The starting design is a 113-residue nanobody that sits against KhpA, an RNA-binding protein from Alicyclobacillus, using all three CDR loops and part of its framework. Every structure and binding outcome here is predicted by computation, and none is measured.

The target sequence is: MEKLIRFLVEAIVDYPQDIQIDAHTIDGGSVTYRLYVHPDDVGKVIGRQGRIVKSLRQILAASAHRQGLRVQLEIEAKR

The starting nanobody is: EVQLVESGGGVVQPGGSLRLSCVASRITVDLNPMAWYRQTPGNQRDWLATIVYNGRTFYADSVKGRFTVSRDNAKNTVYLQMNSLRPEDTALYYCRDLWNKYWGQGTLVTVSS

A model of the two together, with the target as the first chain:
Amino acid sequence: MEKLIRFLVEAIVDYPQDIQIDAHTIDGGSVTYRLYVHPDDVGKVIGRQGRIVKSLRQILAASAHRQGLRVQLEIEAKR
Amino acid sequence: EVQLVESGGGVVQPGGSLRLSCVASRITVDLNPMAWYRQTPGNQRDWLATIVYNGRTFYADSVKGRFTVSRDNAKNTVYLQMNSLRPEDTALYYCRDLWNKYWGQGTLVTVSS
């Protein structure tokens, strides 16, 4: 899942070298990924009306379902 | 096209508070990711805070707990509430539309005793 998140986000951001992904496993096959991006890239990853982050979450949910996982994606600004 | 007009800057003593405003035209501040930056002479603009479509906020560590970004959709305005101001907060403060990459002209904040 982390490699998929990085692959998708690298295509979106201006500062791919600042991408950091932290995974937190929760009981029941649930995982939360915290995606840190450059502050200037937060707008690109979220998008107008959240359109970009919603699309990212849909892609990740489909991939996670194939693996029997439930995933959440949280966006953070890297300092 | 897009215009962002900052206001509310001024001179304040350390420990004081100011509220900055950013009035937007030709965009809707509740749809576009909006941010505040500041700049001192000879330095790059530093990111401070961002507010996005669903009201979620993000802060730089240097201002977290002291600064609060908010908006009033009816007035198409983004705010920056600055509390516990320090001399190092002296800067020109800018509003930015992160989607269209527009900047305002800035409003000056001076914190001095």

Residues are numbered sequentially along each chain, without an antibody numbering scheme. CDR1 lies along the target's Gly47, Arg48 and Gln49 loop, while CDR2 covers target Ile46 and reaches the strand around Glu76. In CDR3, Trp99 leans on the same target loop, and Arg96 forms a salt bridge with target Asp40. Each mutant is compared with the baseline, the best design so far, which at first is this nanobody.

What happens if binder Asn100, a CDR3 residue with no steady hold on the target, changes to Glu? Predicted binding is about the same, and the baseline stays. The glutamate finds no lasting partner either, which probably leaves its charge with little to do, although binder Trp99 gains contact with target Lys44.

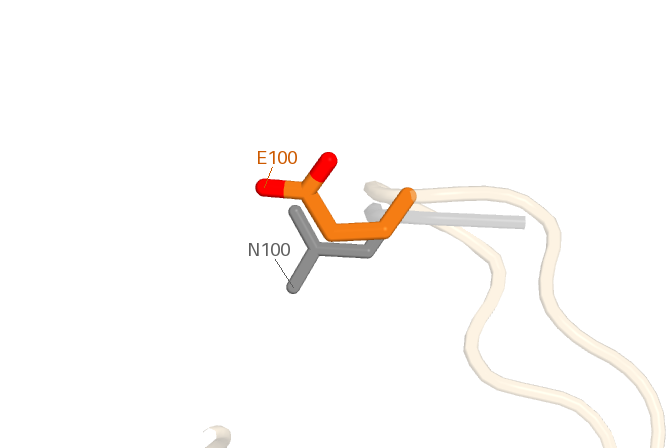
Asn100 to Glu is shown with the old side chain gray and the new one orange; target residues, blue in the close-ups, are too distant to appear here. Here and below, any dashes link polar atoms that lie close in one sampled model; the text follows the consensus of the predictions, so the two can differ.

Binder Thr50 in CDR2 only grazes target Val42, so how does Thr50 to Val fare? This mutant is expected to be a weaker binder and is dropped. It cannot be placed reliably on the target, so contacts offer no explanation. Valine has a methyl where threonine has a hydroxyl, and that hydroxyl may help support the loop.

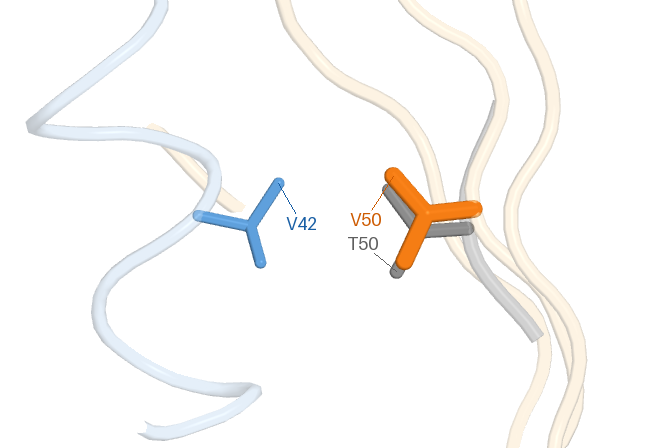
Thr50 to Val is shown beside target Val42.

Tyr53 in the binder's CDR2 spreads across target Ile46, Gln49, Gly50 and Lys54. What does Tyr53 to Leu do? The prediction is a much weaker binder, so tyrosine stays. No dependable arrangement of the complex emerges, plausibly because a shorter, branched side chain cannot stand in for the flat ring and its hydroxyl.

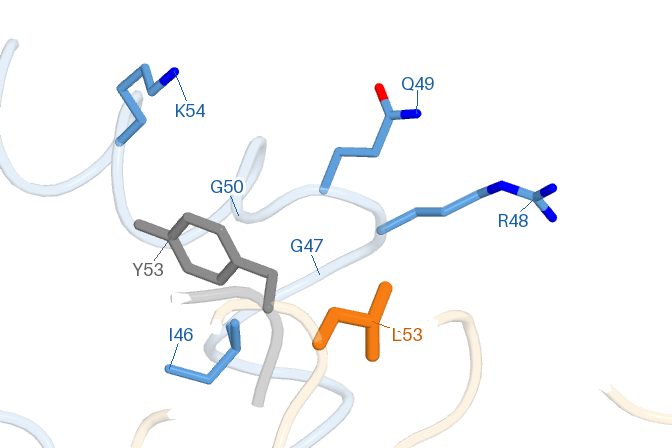
Tyr53 to Leu is shown with target Ile46, Gln49, Gly50 and Lys54 among its neighbours.

Another CDR2 ring, Phe58, rests on target Val42, Glu76 and Ala77. What follows from Phe58 to His? Binding is expected to weaken, and the substitution is set aside. The mutant's position on the target is uncertain, but a smaller, more polar ring may be a poorer match for the valine and alanine.

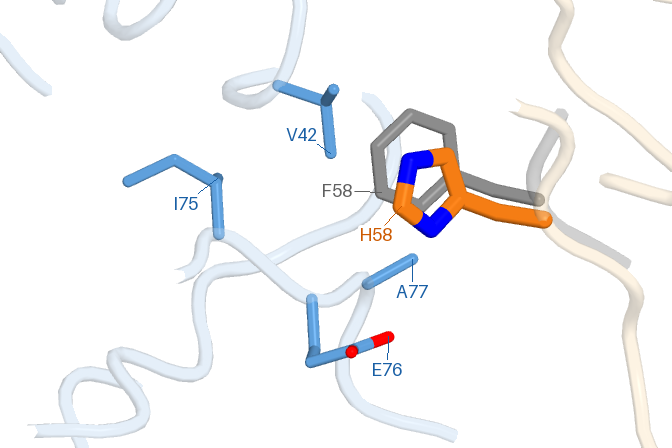
Phe58 to His is shown with target Val42, Ile75, Glu76 and Ala77.

How about Pro33 to Arg in CDR1, where the proline lies against target Gly43 and Gly47? A far weaker binder is expected, and the baseline holds. The complex has no trustworthy geometry. Glycines let a partner come very close to the backbone, so arginine probably lacks room, and the loop may also miss proline's rigidity.

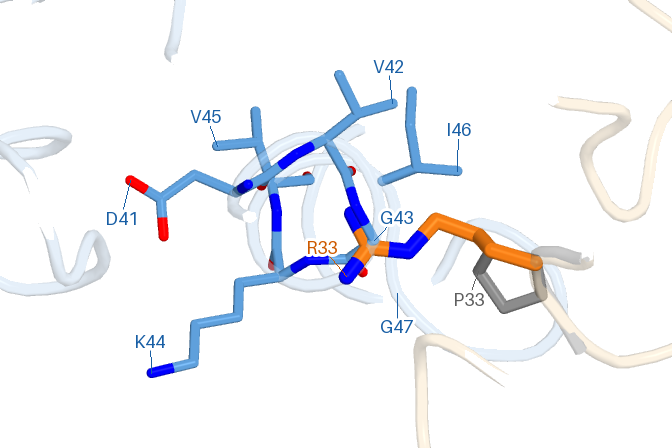
Pro33 to Arg, overlaid on the earlier design's pose, is shown with target residues Asp41 through Gly47.

Binder Leu31 in CDR1 touches target Arg48 and Gln49 and shares a backbone hydrogen bond with the latter. What if Leu31 to Phe comes with Tyr53 to Asp, replacing the ring over target Ile46? The pair is expected to bind more weakly and is discarded. With no reliable placement and simultaneous changes, neither the added bulk nor the new charge can be singled out.

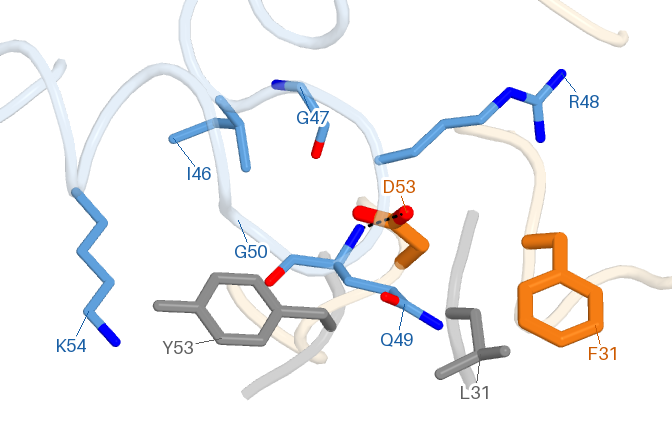
Leu31 to Phe and Tyr53 to Asp are shown with target Ile46 through Gly50 and Lys54.

Suppose Tyr53 to Leu, on the target patch around Ile46, is joined by Leu98 to Tyr in CDR3, where the leucine touches target Gly43. Where does that leave the design? Predicted binding is roughly level with the baseline, and neither substitution is kept. Binder Leu53 touches only target Gln49, but Tyr98 hydrogen bonds to the backbone of target Pro39 and lies against Asp40, Val42 and Gly43. Among other shifts, binder Lys101 loses its salt bridge to target Asp14. Since Leu53 alone is so costly, Tyr98 appears to compensate.

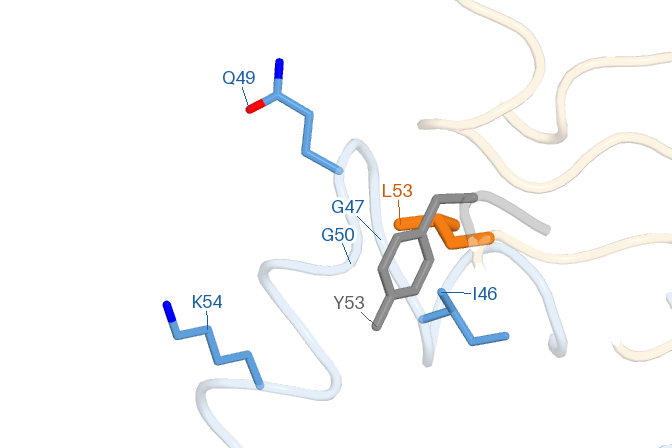
Tyr53 to Leu is shown with target Ile46, Gly47, Gln49, Gly50 and Lys54.

What comes of binder Leu31 to Ser, which shortens the side chain lying on target Arg48 and Gln49? This mutant is expected to be a stronger binder and becomes the baseline. Ser31 keeps the backbone hydrogen bond and contact with Gln49 but leaves Arg48, while binder Trp99 picks up target Lys44. A backbone bond needs no large side chain, and a small polar one may sit more comfortably beside this polar loop.

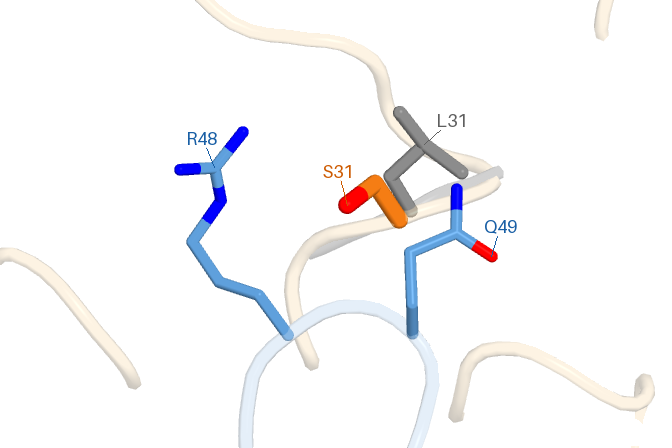
Leu31 to Ser is shown with target Arg48 and Gln49.

Binder Asn32 in CDR1 hydrogen bonds to target Arg48, and Val52 in CDR2 touches target Ile46. How do Asn32 to Asp and Val52 to Ile do together? Stronger binding is predicted, and both join Ser31 in the baseline. Asp32 forms a salt bridge with Arg48, and Ile52 stays on Ile46. Charge pairing and a fuller hydrophobic fit are both plausible reasons, and their shares cannot be separated.

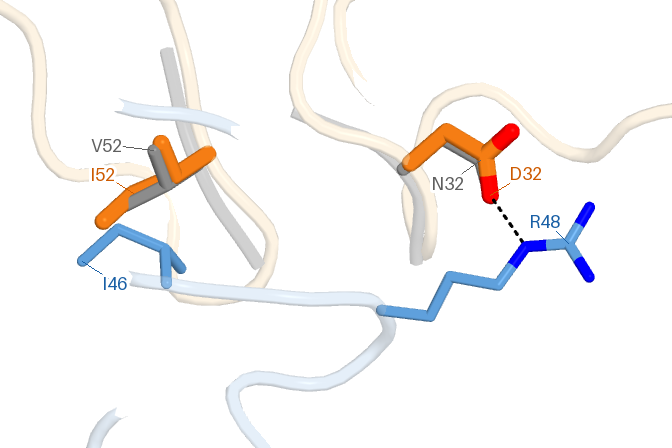
Asn32 to Asp and Val52 to Ile are shown with target Ile46 and Arg48.

How does the target patch of Ile46, Gln49, Gly50 and Lys54 respond when the binder ring covering it changes, with Tyr53 to Trp? The expected result is a weaker binder, so Tyr53 remains. Tryptophan keeps those neighbours and adds target Val53, showing that wider contact need not mean a better fit. Its shape may suit the site less well, or the tyrosine hydroxyl may be missed.

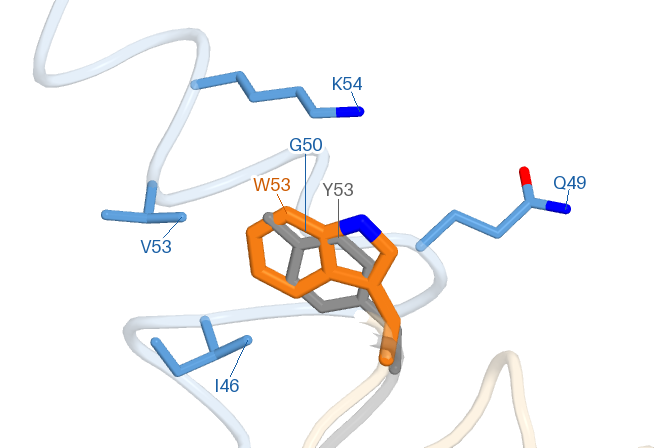
Tyr53 to Trp is shown with target Ile46, Gln49, Gly50, Val53 and Lys54.

In the present baseline, binder Asn100 just brushes target Arg48. What does Asn100 to Glu do in this setting? It is expected to give a stronger binder and is carried forward. Glu100 lies against Arg48 and forms a salt bridge, and binder Trp99 gains contact with target Ile52. The same substitution is neutral in the starting design, so the intervening changes may have brought the arginine within reach.

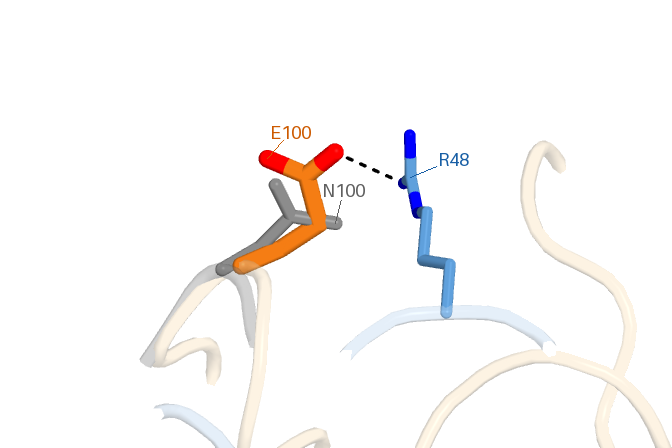
Asn100 to Glu is shown with target Arg48.

Binder Ser31 holds target Gln49 through its backbone, and binder Arg96 pairs with target Asp40. What is the effect of Ser31 to Met with Arg96 to Leu? Predicted binding weakens, and both are left behind. Met31 keeps the backbone bond and leans on Gln49, whereas Leu96 has no steady partner, and binder Pro33 slips off target Gly47. The lost salt bridge is a likely cost, though methionine may contribute too.

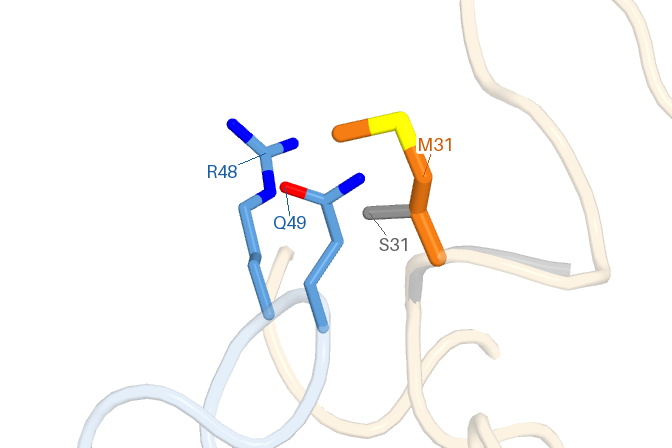
Ser31 to Met is shown with target Arg48 and Gln49.

And if binder Ser31 to Phe, beside target Gln49, is paired with Phe58 to Ile, where the ring rests on target Glu76 and Ala77? This mutant is expected to be a much weaker binder and is not kept. Phe31 retains the backbone bond and touches Gln49, but Ile58 reaches only Ala77. Binder Pro33, Trp99 and Glu100 also lose some packing, suggesting a broader loosening that either substitution could cause.

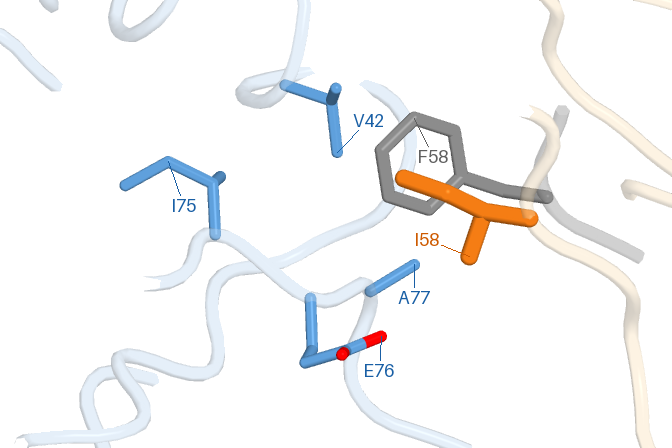
Phe58 to Ile is shown with target Val42, Ile75, Glu76 and Ala77.

Tyr59 in CDR2 makes only glancing contact with target Arg79. What does Tyr59 to Glu bring? Expected binding is essentially unchanged, and the baseline keeps tyrosine. Glu59 likewise only skims the arginine and forms no salt bridge, so an opposite charge merely in the vicinity seems to add little.

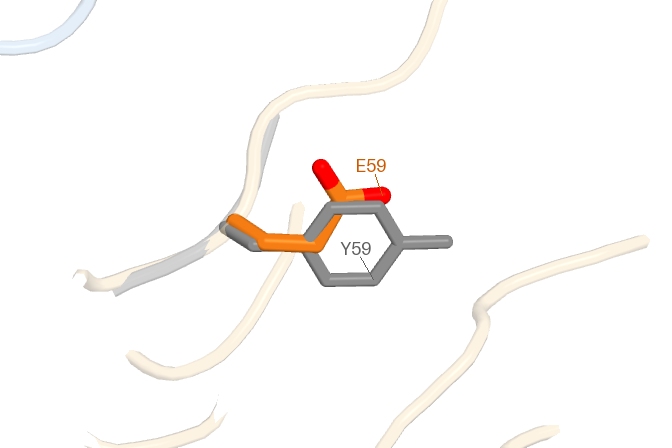
Tyr59 to Glu is shown with no target residue near enough to be drawn.

What happens with Ser31 to Leu, restoring the original binder residue at the backbone bond to target Gln49? A far weaker binder is predicted, so serine stays. Leu31 preserves the bond and adds packing against Gln49, and these contacts do not explain so large a drop. The direction does agree with the earlier comparison of these residues.

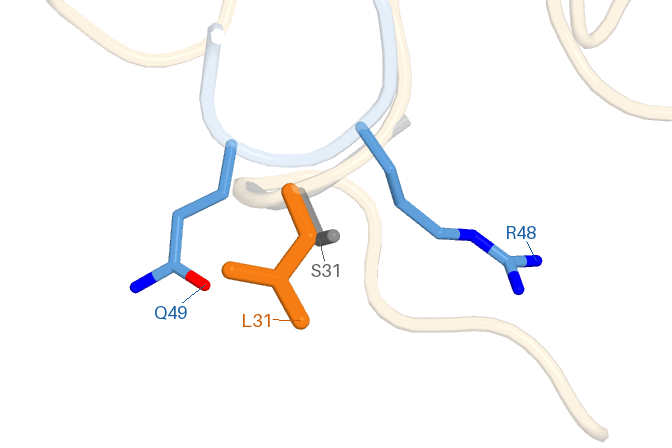
Ser31 to Leu is shown with target Arg48 and Gln49.

Binder Ser31 bonds to the backbone of target Gln49, while its neighbour Asp32 pairs with target Arg48. How do Ser31 to Pro and Asp32 to Lys play out? The mutant is expected to bind far more weakly and is dropped. Its placement is unresolved, but chemistry suggests trouble from either change: proline restricts the backbone and has no amide hydrogen to donate, and lysine brings a positive charge toward the arginine.

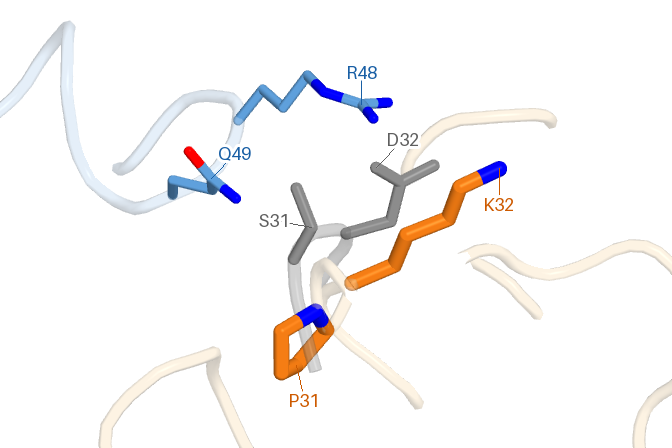
Ser31 to Pro and Asp32 to Lys are shown with target Arg48 and Gln49.

What of binder Tyr53 to Phe, which removes the hydroxyl from the ring over target Ile46, Gln49, Gly50 and Lys54? It is expected to be a much weaker binder, and tyrosine is retained. Phenylalanine touches the same residues, so the contacts leave the loss unexplained. The hydroxyl seems to matter, perhaps through polarity or bound water, although no hydrogen bond from it to the target is evident.

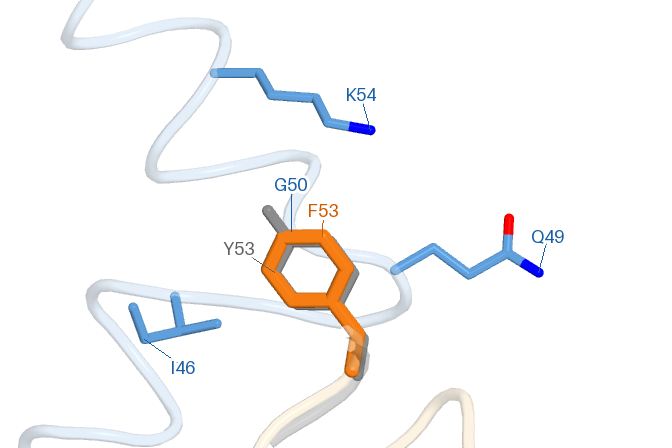
Tyr53 to Phe is shown with target Ile46, Gln49, Gly50 and Lys54.

How does Ser31 to Ile fare, placing a branched binder side chain next to the backbone bond with target Gln49? Weaker binding is expected, and the baseline stands. Ile31 keeps the bond and presses on target Arg48 and Gln49, while binder Glu100 loses its packing and salt bridge with Arg48. Isoleucine may therefore interfere with the arginine's access to CDR3.

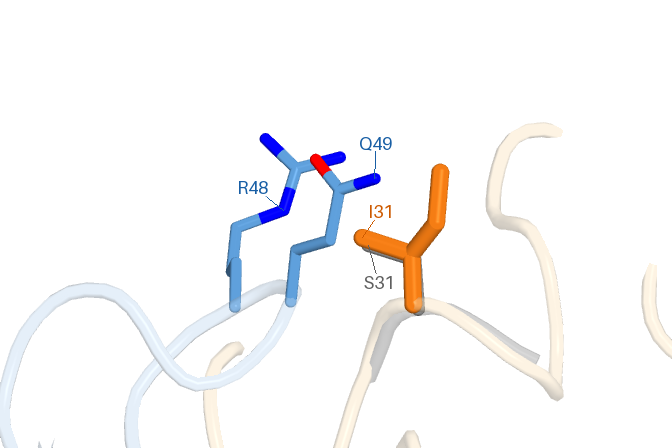
Ser31 to Ile is shown with target Arg48 and Gln49.

What results from binder Ser31 to Trp, beside target Gln49, together with Glu100 to Leu, which replaces a salt bridge partner of target Arg48? The prediction is a far weaker binder, and neither is adopted. Trp31 keeps the backbone bond and touches Gln49, and binder Phe58 gains target Ile75, but Leu100 scarcely reaches Arg48. Both the added bulk and the missing charge could be responsible.

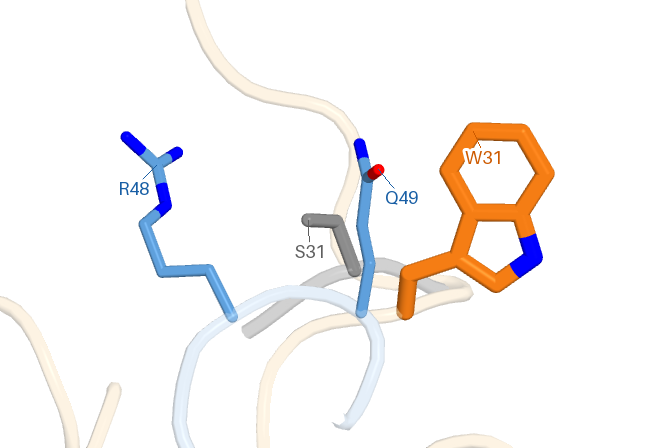
Ser31 to Trp is shown with target Arg48 and Gln49.

The best design overall carries Leu31 to Ser, Asn32 to Asp, Val52 to Ile and Asn100 to Glu. It is expected to be a much stronger binder than the starting nanobody, and its interface is modelled with confidence.

Its sequence is: EVQLVESGGGVVQPGGSLRLSCVASRITVDSDPMAWYRQTPGNQRDWLATIIYNGRTFYADSVKGRFTVSRDNAKNTVYLQMNSLRPEDTALYYCRDLWEKYWGQGTLVTVSS

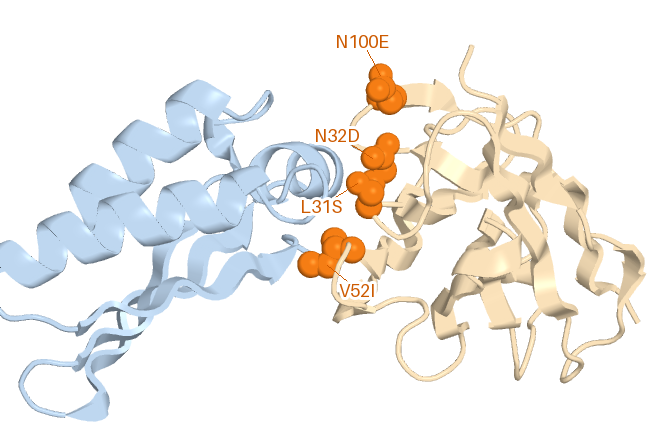
The whole final complex is shown with the target pale blue, the binder pale orange and the side chains that differ from the start as orange spheres.

For this target, the predictions favor a binder that meets target Arg48 with acidic side chains at positions 32 and 100, and that holds the backbone of target Gln49 with a small, polar serine at 31. Over the target surface around Gly43 and Ile46, they favor compact Pro33, a branched hydrophobic residue at 52 and specifically tyrosine at 53, with binder Phe58 against the nearby strand. The modelled interface also rests on binder Tyr37 and Arg96 at target Asp40, binder Arg56 at target Glu76, and packing by binder Trp47 and Trp99. Tyrosine at binder position 98 looks promising, though it is never tested alone.

The predictions disfavor bulky hydrophobic residues at binder position 31, arginine at 33, valine at 50, histidine at 58 and even close aromatic relatives of Tyr53. Removing or reversing the binder's charges at 32, 96 and 100 also looks unfavorable, although that evidence comes largely from paired substitutions.